# Side-chain replacements in a nanobody against a Rhodanobacteraceae hydrolase

The target is a Rhodanobacteraceae hydrolase, possibly a single domain of it: MLFRAIGLVGTPYRYGGNTPGGGFDCSGLVDYVYRTEAGVALPRTAQEIGALDAPRIRRDDLAPGDLVFFRGRGRRITHVGIYVGEGRFVHAPDTGGTVRLDELDGPYWRQHFLYGKRVLD

The starting nanobody, numbered sequentially along its chain: QVQLVESGGGLVQAGGSLRLSCVVSGSVSDDSIFGWYRQAPGKQRELVAAIIGSSNTEYVDSVKGRFTISKDNAKKTVYLQMNSLKPEDTADYFCNLLTAGRGGGQVWGQGTQVTVSS

Predicted complex (target, then binder):
């Protein structure tokens, strides 16, 4: 799981993308990694993935491989990433960027964190 | 600014061993993620091994049990010990540092060529 996510760092962001060759949006990256590493198909949007019937994980209880969810200005989920341990996650951030590593303690991400989710047992 | 310089590549017979070195210049955090990537001719660059922090390591399936990534913080050097080499391991090998945040992403070395003859 983590190895695949780390290996995709640098892949361009593409709205609607879900492949290494075509680029990724946030949920496309997560879907690709979960599909290829665990054989798990996830819903298409960050909001749908966040609504799955799976345990919600508090920030302090995150384990590598868990999903992390963030809001925008409101309370709705707008973004998802893959937790890789030690307060860091991999994600496809937005147009003009690339898949990258960010810190949960970063100003934006700490302020916008909602919850984690553990889809894999 | 962080720079990575690889060495230790070369020509080796199948079944042989090589140790790659990646000397790190500049400041990096103890929780940095380093990796070794390889790129064979006509193929995409692939992550081979990663070390997270001081001792958490992961490998692509094709090298498990044969390759070992390690780090010497005193020498600021990341190693890839490659044992039981196969012709399919022939590639350019690149050291990589994964940095967090907007301006980071990845830092690459120049690469070192490994050729495994049958």
């Amino acid at each position: 799981m983590l190895f695949r996510a780390i290996g995709l760092v640098g892949t361009p962001y593409r709205y609607g993308g879900n492949t290494p060759g075509g680029g990724f949006d946030c949920s496309g990256l997560v879907d690709y990694v979960y599909r290829t590493e665990a054989g798990v198909a996830l819903p298409r949007t960050a909001q749908e993935i966040g609504a799955l019937d799976a345990p919600r994980i508090r920030r302090d209880d995150l384990a590598p491989g868990d999903l992390v969810f963030f809001r925008g200005r409101g309370r709705r989920i707008t973004h998802v990433g893959i937790y890789v341990g030690e307060g860091r996650f991999v994600h496809a951030p937005d147009t003009g960027g690339t898949v990258r590593l960010d810190e949960l303690d970063g100003p934006y991400w700490r302020q916008h964190f909602l919850y984690g989710k553990r889809v894999l047992d | 600014q962080v720079q990575l310089v690889e060495s230790g590549g070369g020509l080796v017979q199948a079944g042989g061993s090589l140790r790659l070195s990646c000397v790190v210049s500049g400041s990096v955090s103890d929780d940095s993620i380093f990796g070794w990537y390889r790129q064979a001719p006509g193929k995409q660059r692939e992550l081979v091994a990663a070390i997270i922090g001081s001792s958490n390591t992961e490998y692509v399936d094709s090298v498990k049990g044969r390759f070992t990534i390690s780090k010497d913080n005193a020498k600021k050097t990341v190693y890839l010990q490659m044992n039981s080499l196969k012709p399919e391991d022939t590639a350019d090998y690149f050291c990589n540092l994964l940095t967090a945040g907007r301006g980071g992403g990845q830092v690459w070395g120049q690469g070192t060529q490994v050729t495994v003859s049958s």

All structures and binding changes here are computed predictions, not experimental observations.

Variant 1. Ile33→Val ranks lower than the starting design, which remains the running best. In the binder's CDR1, Ile33 packs against target Arg88 and Leu101. Valine is one carbon shorter and may not reach them as well, although the variant's placement is too uncertain to confirm this.

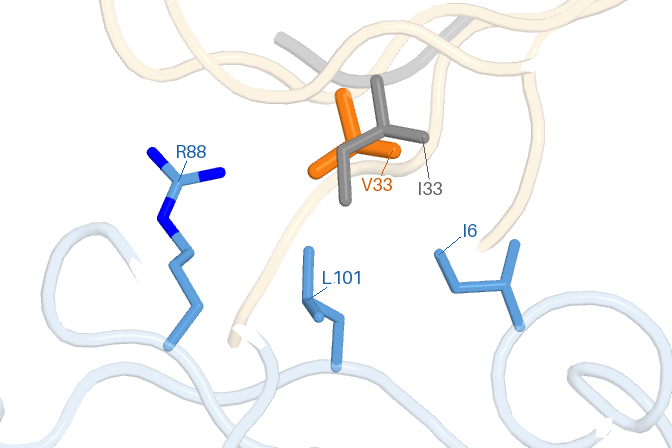
Ile33→Val near target Ile6, Arg88 and Leu101, with the old side chain gray, the new one orange and target residues blue. Throughout, dashed lines are the polar contacts of just the one model drawn; the discussion ignores those that don't recur across predictions.

Variant 2. Leu98→Gly + Arg102→Gln + Gly105→Val + Gln106→Ala, all in CDR3, is predicted to destabilize the complex and is dropped. Binder Leu98 rests on target Ile6 and Val9, and Gln106 on Val9, while Arg102 and Gly105 make little or no contact. Stripping away two packing side chains plausibly hurts, but no reliable pose emerges and no single replacement can be blamed.

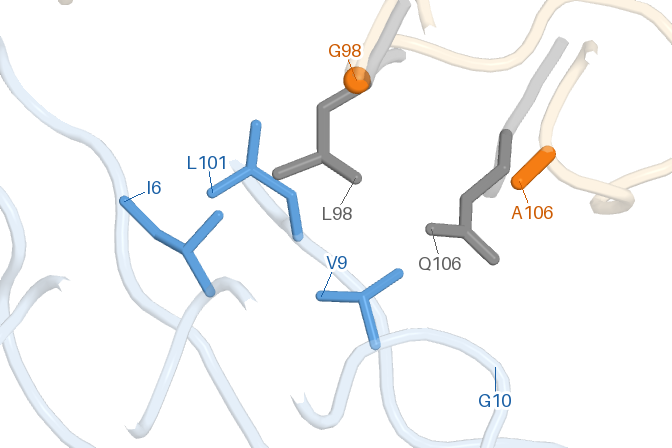
Leu98→Gly and Gln106→Ala laid onto the earlier design's pose, near target Ile6, Val9, Gly10 and Leu101.

Variant 3. With Leu98→Ile, the nanobody is predicted to bind more tightly, and this becomes the running best. The side chain keeps its contact with target Val9 but trades Ile6 for Leu101. Isoleucine is the same size as leucine and branches nearer the backbone, which may suit this hydrophobic patch. Elsewhere, binder Ile52 gains packing on target Leu2, and binder Ser54 gains hydrogen bonds to target Glu86.

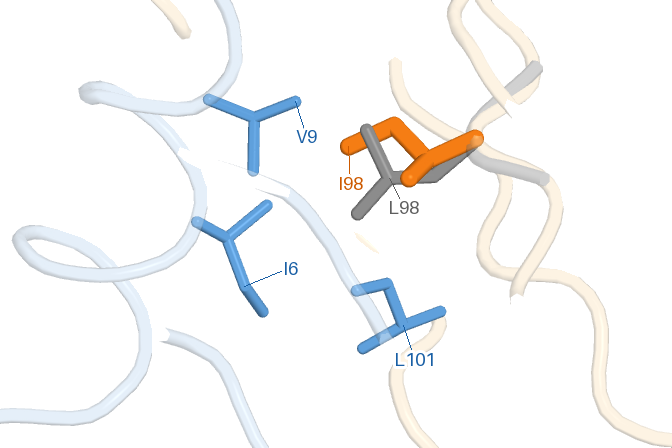
Leu98→Ile near target Ile6, Val9 and Leu101.

Variant 4. Glu58→Tyr is inferior by the score and is not kept. This CDR2 glutamate lies against Phe3 on a target helix. An aromatic ring might seem a natural partner for phenylalanine, yet the model cannot place the variant with confidence. The ring may be too bulky here.

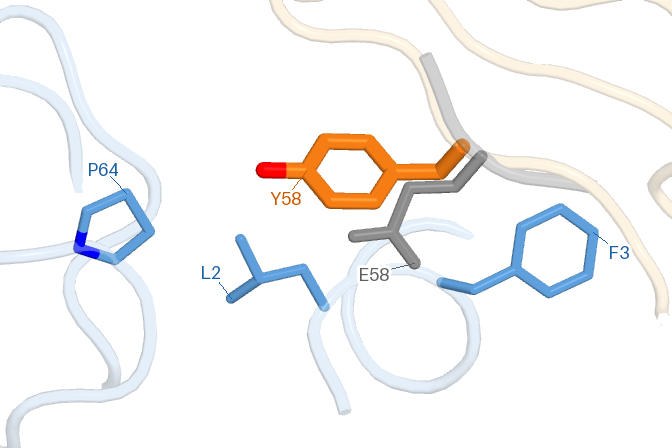
Glu58→Tyr near target Leu2, Phe3 and Pro64.

Variant 5. Asp31→Ser + Ser54→Thr + Tyr59→Asp + Gly101→Leu is predicted to stabilize the complex, and all four enter the running best. Binder Asp31 sits near the like charge of target Glu103. Serine instead packs on that glutamate and hydrogen-bonds to it, while retaining the contacts with target Arg88. Relief of repulsion is a plausible source of the gain, though it is not tested alone.

The other changes cost contacts. Thr54 keeps only the backbone hydrogen bond to target Glu86, and Asp59 loses a faint touch on target Phe3. Binder position 101 gives up backbone hydrogen bonds to target Leu101 and Asp102, and binder Ala100 leaves target Leu101.

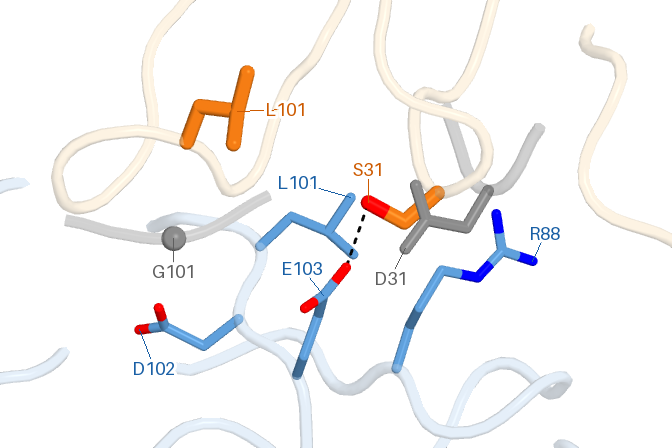
Asp31→Ser and Gly101→Leu near target Arg88, Leu101, Asp102 and Glu103.

Variant 6. Glu58→Gly ranks about level with the running best, which stays unchanged. The glutamate has no persistent target contact in this background, and glycine only grazes target Phe3. Binder Ala50 and Ile52 gain packing on Phe3, and Ala100 regains target Leu101, with no net benefit. Position 58 seems to tolerate losing its side chain more readily than gaining a ring.

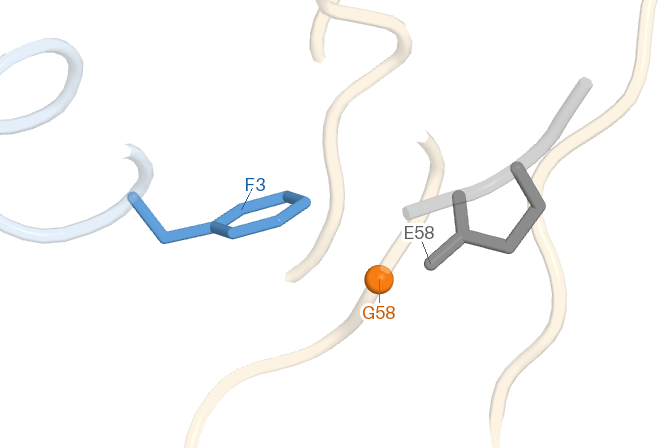
Glu58→Gly near target Phe3, with the old binder laid onto the new pose.

Variant 7. For Thr54→Leu, predicted binding is essentially unchanged, so threonine stays. The CDR2 backbone hydrogen bond to target Glu86 disappears, and leucine merely brushes that loop residue. The bond may be worth little, as is common where water competes for the same partners.

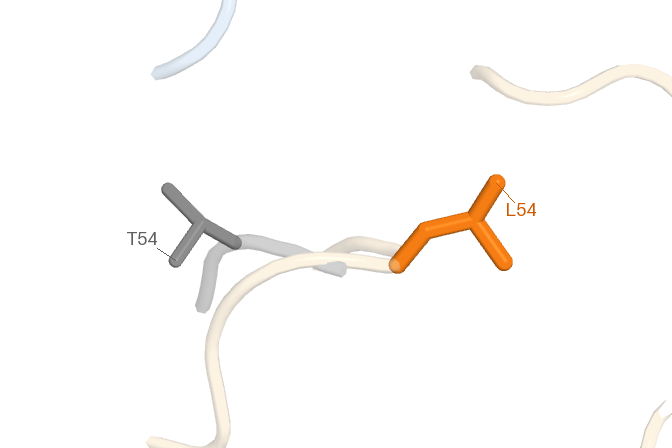
Thr54→Leu with the old binder laid onto the new pose and no target residue close enough to be drawn.

Variant 8. Gln106→Trp is predicted to destabilize the complex severely and is discarded. Binder Gln106 packs on Val9 in a target loop, and with tryptophan the model finds no dependable binding position. A large, rigid ring system probably cannot fit where the slender, flexible glutamine does.

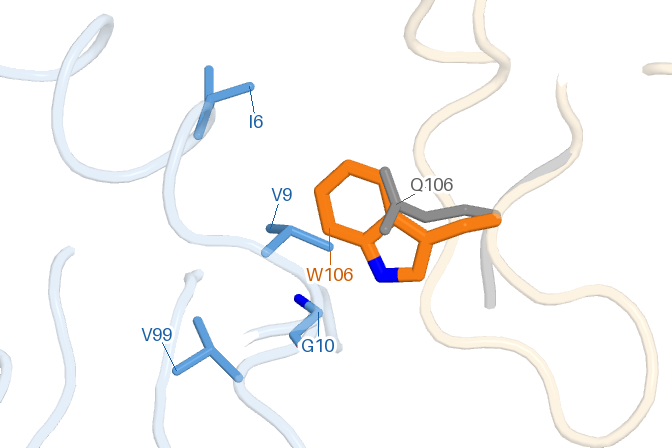
Gln106→Trp laid onto the earlier design's pose, near target Ile6, Val9, Gly10 and Val99.

Variant 9. Thr54→Ser is comparable by the score, and the running best stands. Restoring serine adds a side-chain hydrogen bond to target Glu86 alongside the backbone one, to no clear advantage. This suggests that Ser54→Thr contributed little to variant 5.

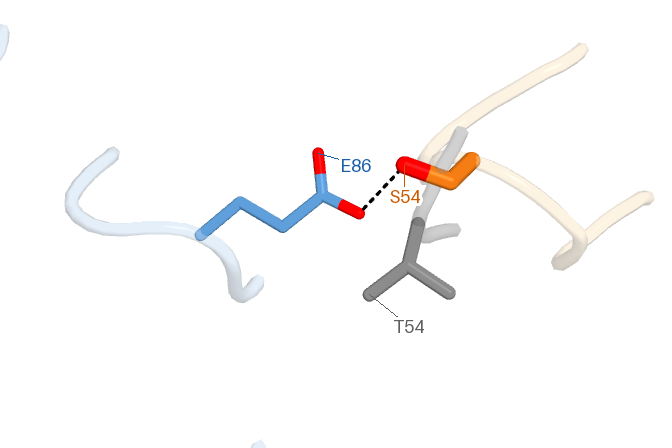
Thr54→Ser near target Glu86.

Variant 10. The combination Ser32→Asp + Gly53→Glu + Gly103→Tyr + Gln106→Tyr is predicted to bind more weakly and is set aside. Binder Glu53 brings a negative charge close to target Glu86. Tyr103 loses the backbone hydrogen bond that glycine makes to target Arg100, and Tyr106 packs on target Gly10 instead of Val9. Position 32 only skims target Arg88 either way, while binder Ala100 recovers target Leu101. The repulsion and either lost contact could each contribute, but their effects cannot be separated.

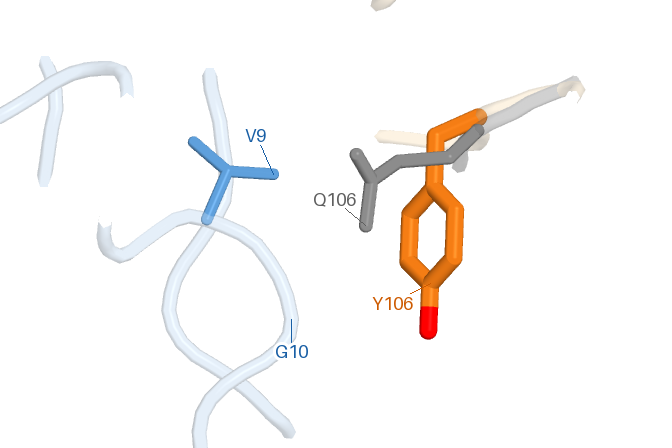
Gln106→Tyr near target Val9 and Gly10.

Variant 11. Ile33→Thr ranks far lower and is not adopted. In the running best, binder Ile33 packs on target Ile6 as well as Arg88 and Leu101, bridging a helix and two strands. Threonine is shorter and brings a hydroxyl into a largely hydrophobic contact, which may explain why no convincing pose is found.

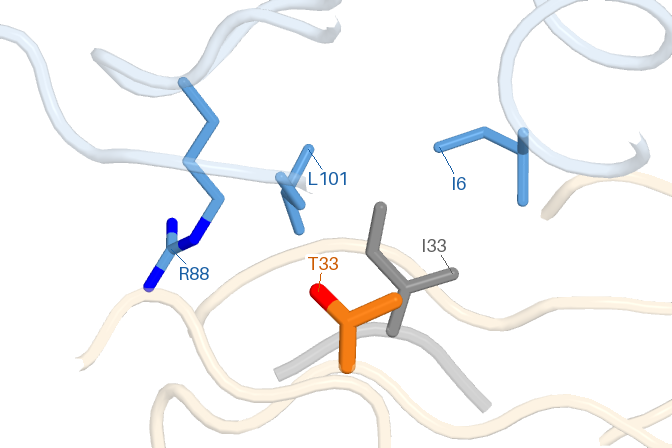
Ile33→Thr near target Ile6, Arg88 and Leu101.

Variant 12. Ile33→Val, now made in the current running best, is far inferior by the score, so isoleucine stays. Again the placement is unreliable. Valine is nonpolar, so polarity alone is unlikely to explain the threonine result. Both probably lack the reach to span target Ile6, Arg88 and Leu101.

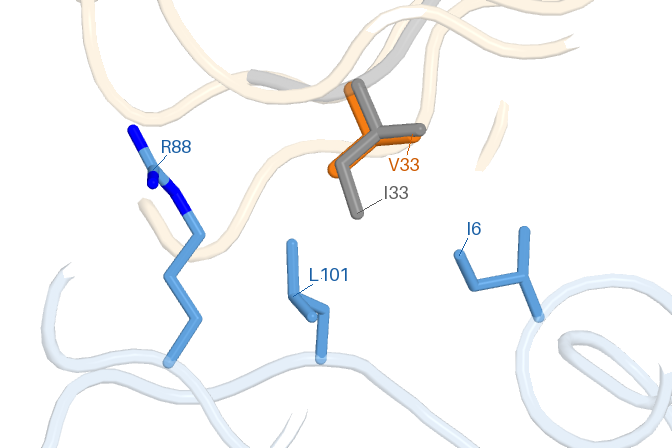
Ile33→Val near target Ile6, Arg88 and Leu101.

Variant 13. Thr54→Lys leaves the predicted stability of the complex about the same and is not carried forward. The backbone hydrogen bond to target Glu86 persists, but the lysine forms no salt bridge with it. Small polar, hydrophobic and positive side chains all fare alike here, suggesting that this side chain matters little.

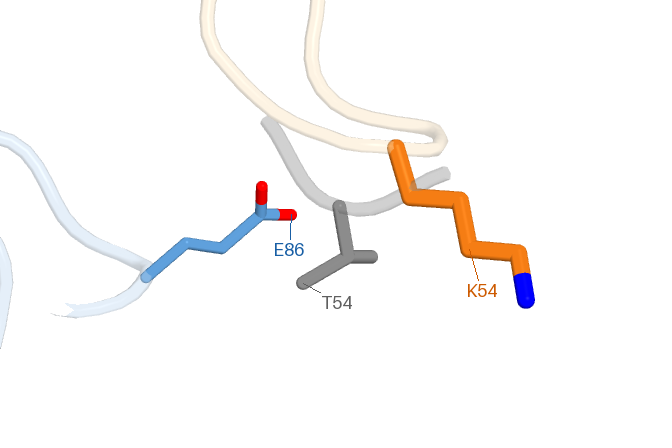
Thr54→Lys near target Glu86.

Variant 14. With Ile33→Tyr, the nanobody is predicted to bind much more weakly, and the running best is retained. Isoleucine's packing on target Ile6, Arg88 and Leu101 gives way to an uncertain pose. Since a larger side chain fares poorly just as the smaller ones do, the site appears to need a close match in shape.

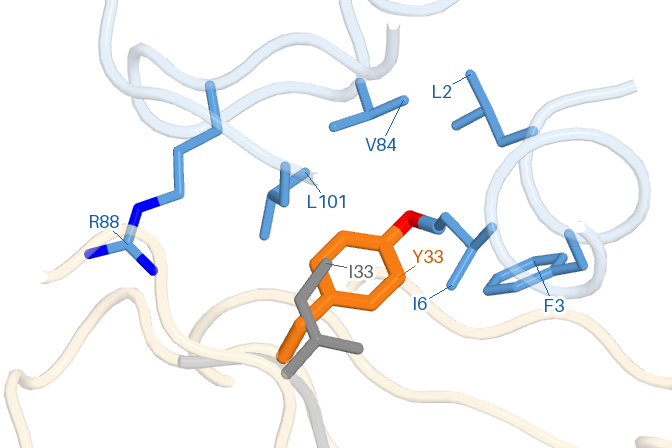
Ile33→Tyr near target Leu2, Phe3, Ile6, Val84, Arg88 and Leu101.

Variant 15. Asp59→Tyr is superior by the score and becomes the running best. It restores the original CDR2 residue, which touches target Phe3 lightly where aspartate makes no lasting contact. So faint a contact does not readily explain the gain. The result does suggest that variant 5 improved despite Tyr59→Asp.

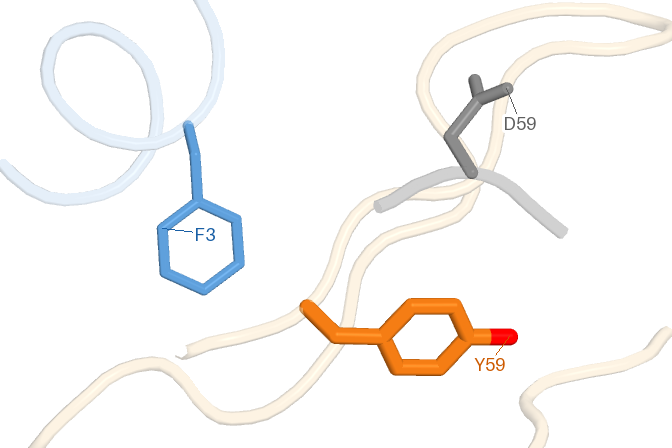
Asp59→Tyr near target Phe3, with the old binder laid onto the new pose.

Variant 16. Gln106→Asn ranks lower, so glutamine stays. In the running best, binder Gln106 both packs on target Val9 and hydrogen-bonds to its backbone. Asparagine keeps the packing but loses the bond, probably because its amide sits on a side chain one carbon shorter.

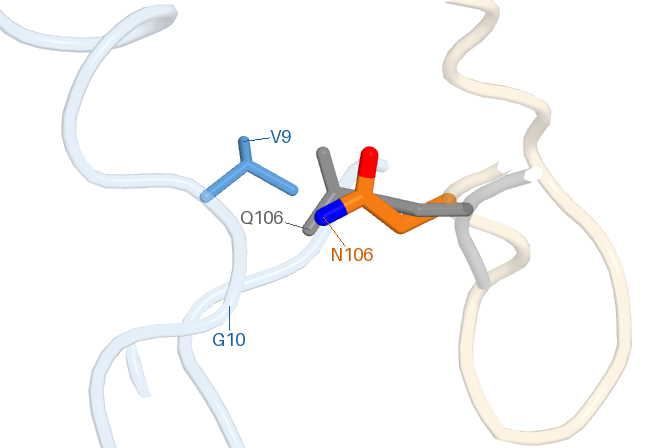
Gln106→Asn near target Val9 and Gly10.

The best design overall is variant 15, which carries Asp31→Ser + Ser54→Thr + Leu98→Ile + Gly101→Leu relative to the start. It ranks far higher than the starting nanobody, and its interface is modelled with moderate confidence.

Its sequence is: QVQLVESGGGLVQAGGSLRLSCVVSGSVSDSSIFGWYRQAPGKQRELVAAIIGTSNTEYVDSVKGRFTISKDNAKKTVYLQMNSLKPEDTADYFCNLITALRGGGQVWGQGTQVTVSS

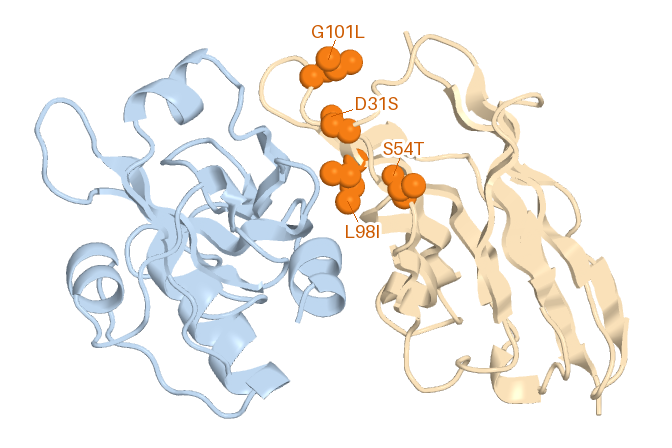
The whole final complex, with the target pale blue, the binder pale orange and the side chains that differ from the start as orange spheres.

Against this target, the predictions favor closely fitted hydrophobic side chains over the patch formed by its Leu2, Phe3, Ile6, Val9 and Leu101. Isoleucine is preferred at binder position 33 over every alternative tried, and at 98 over leucine. Binder Leu47, Ile52 and Val60 cover the target helix, and Ala100 lies on the strand around target Leu101, though none of these is varied.

Among the polar contacts, the predictions favor glutamine at binder position 106, long enough to reach the backbone of target Val9. Neutral Ser31 beside target Glu103 and Gly103 bonded to target Arg100 also appear suitable, on evidence from combined replacements only. Binder position 54 is permissive, 58 accepts glutamate or glycine, and 59 does better with tyrosine than aspartate. The changes to avoid are shrinking or enlarging binder Ile33, putting bulky rings at 58 or 106 and, more tentatively, placing acidic side chains beside target Glu86 or Glu103.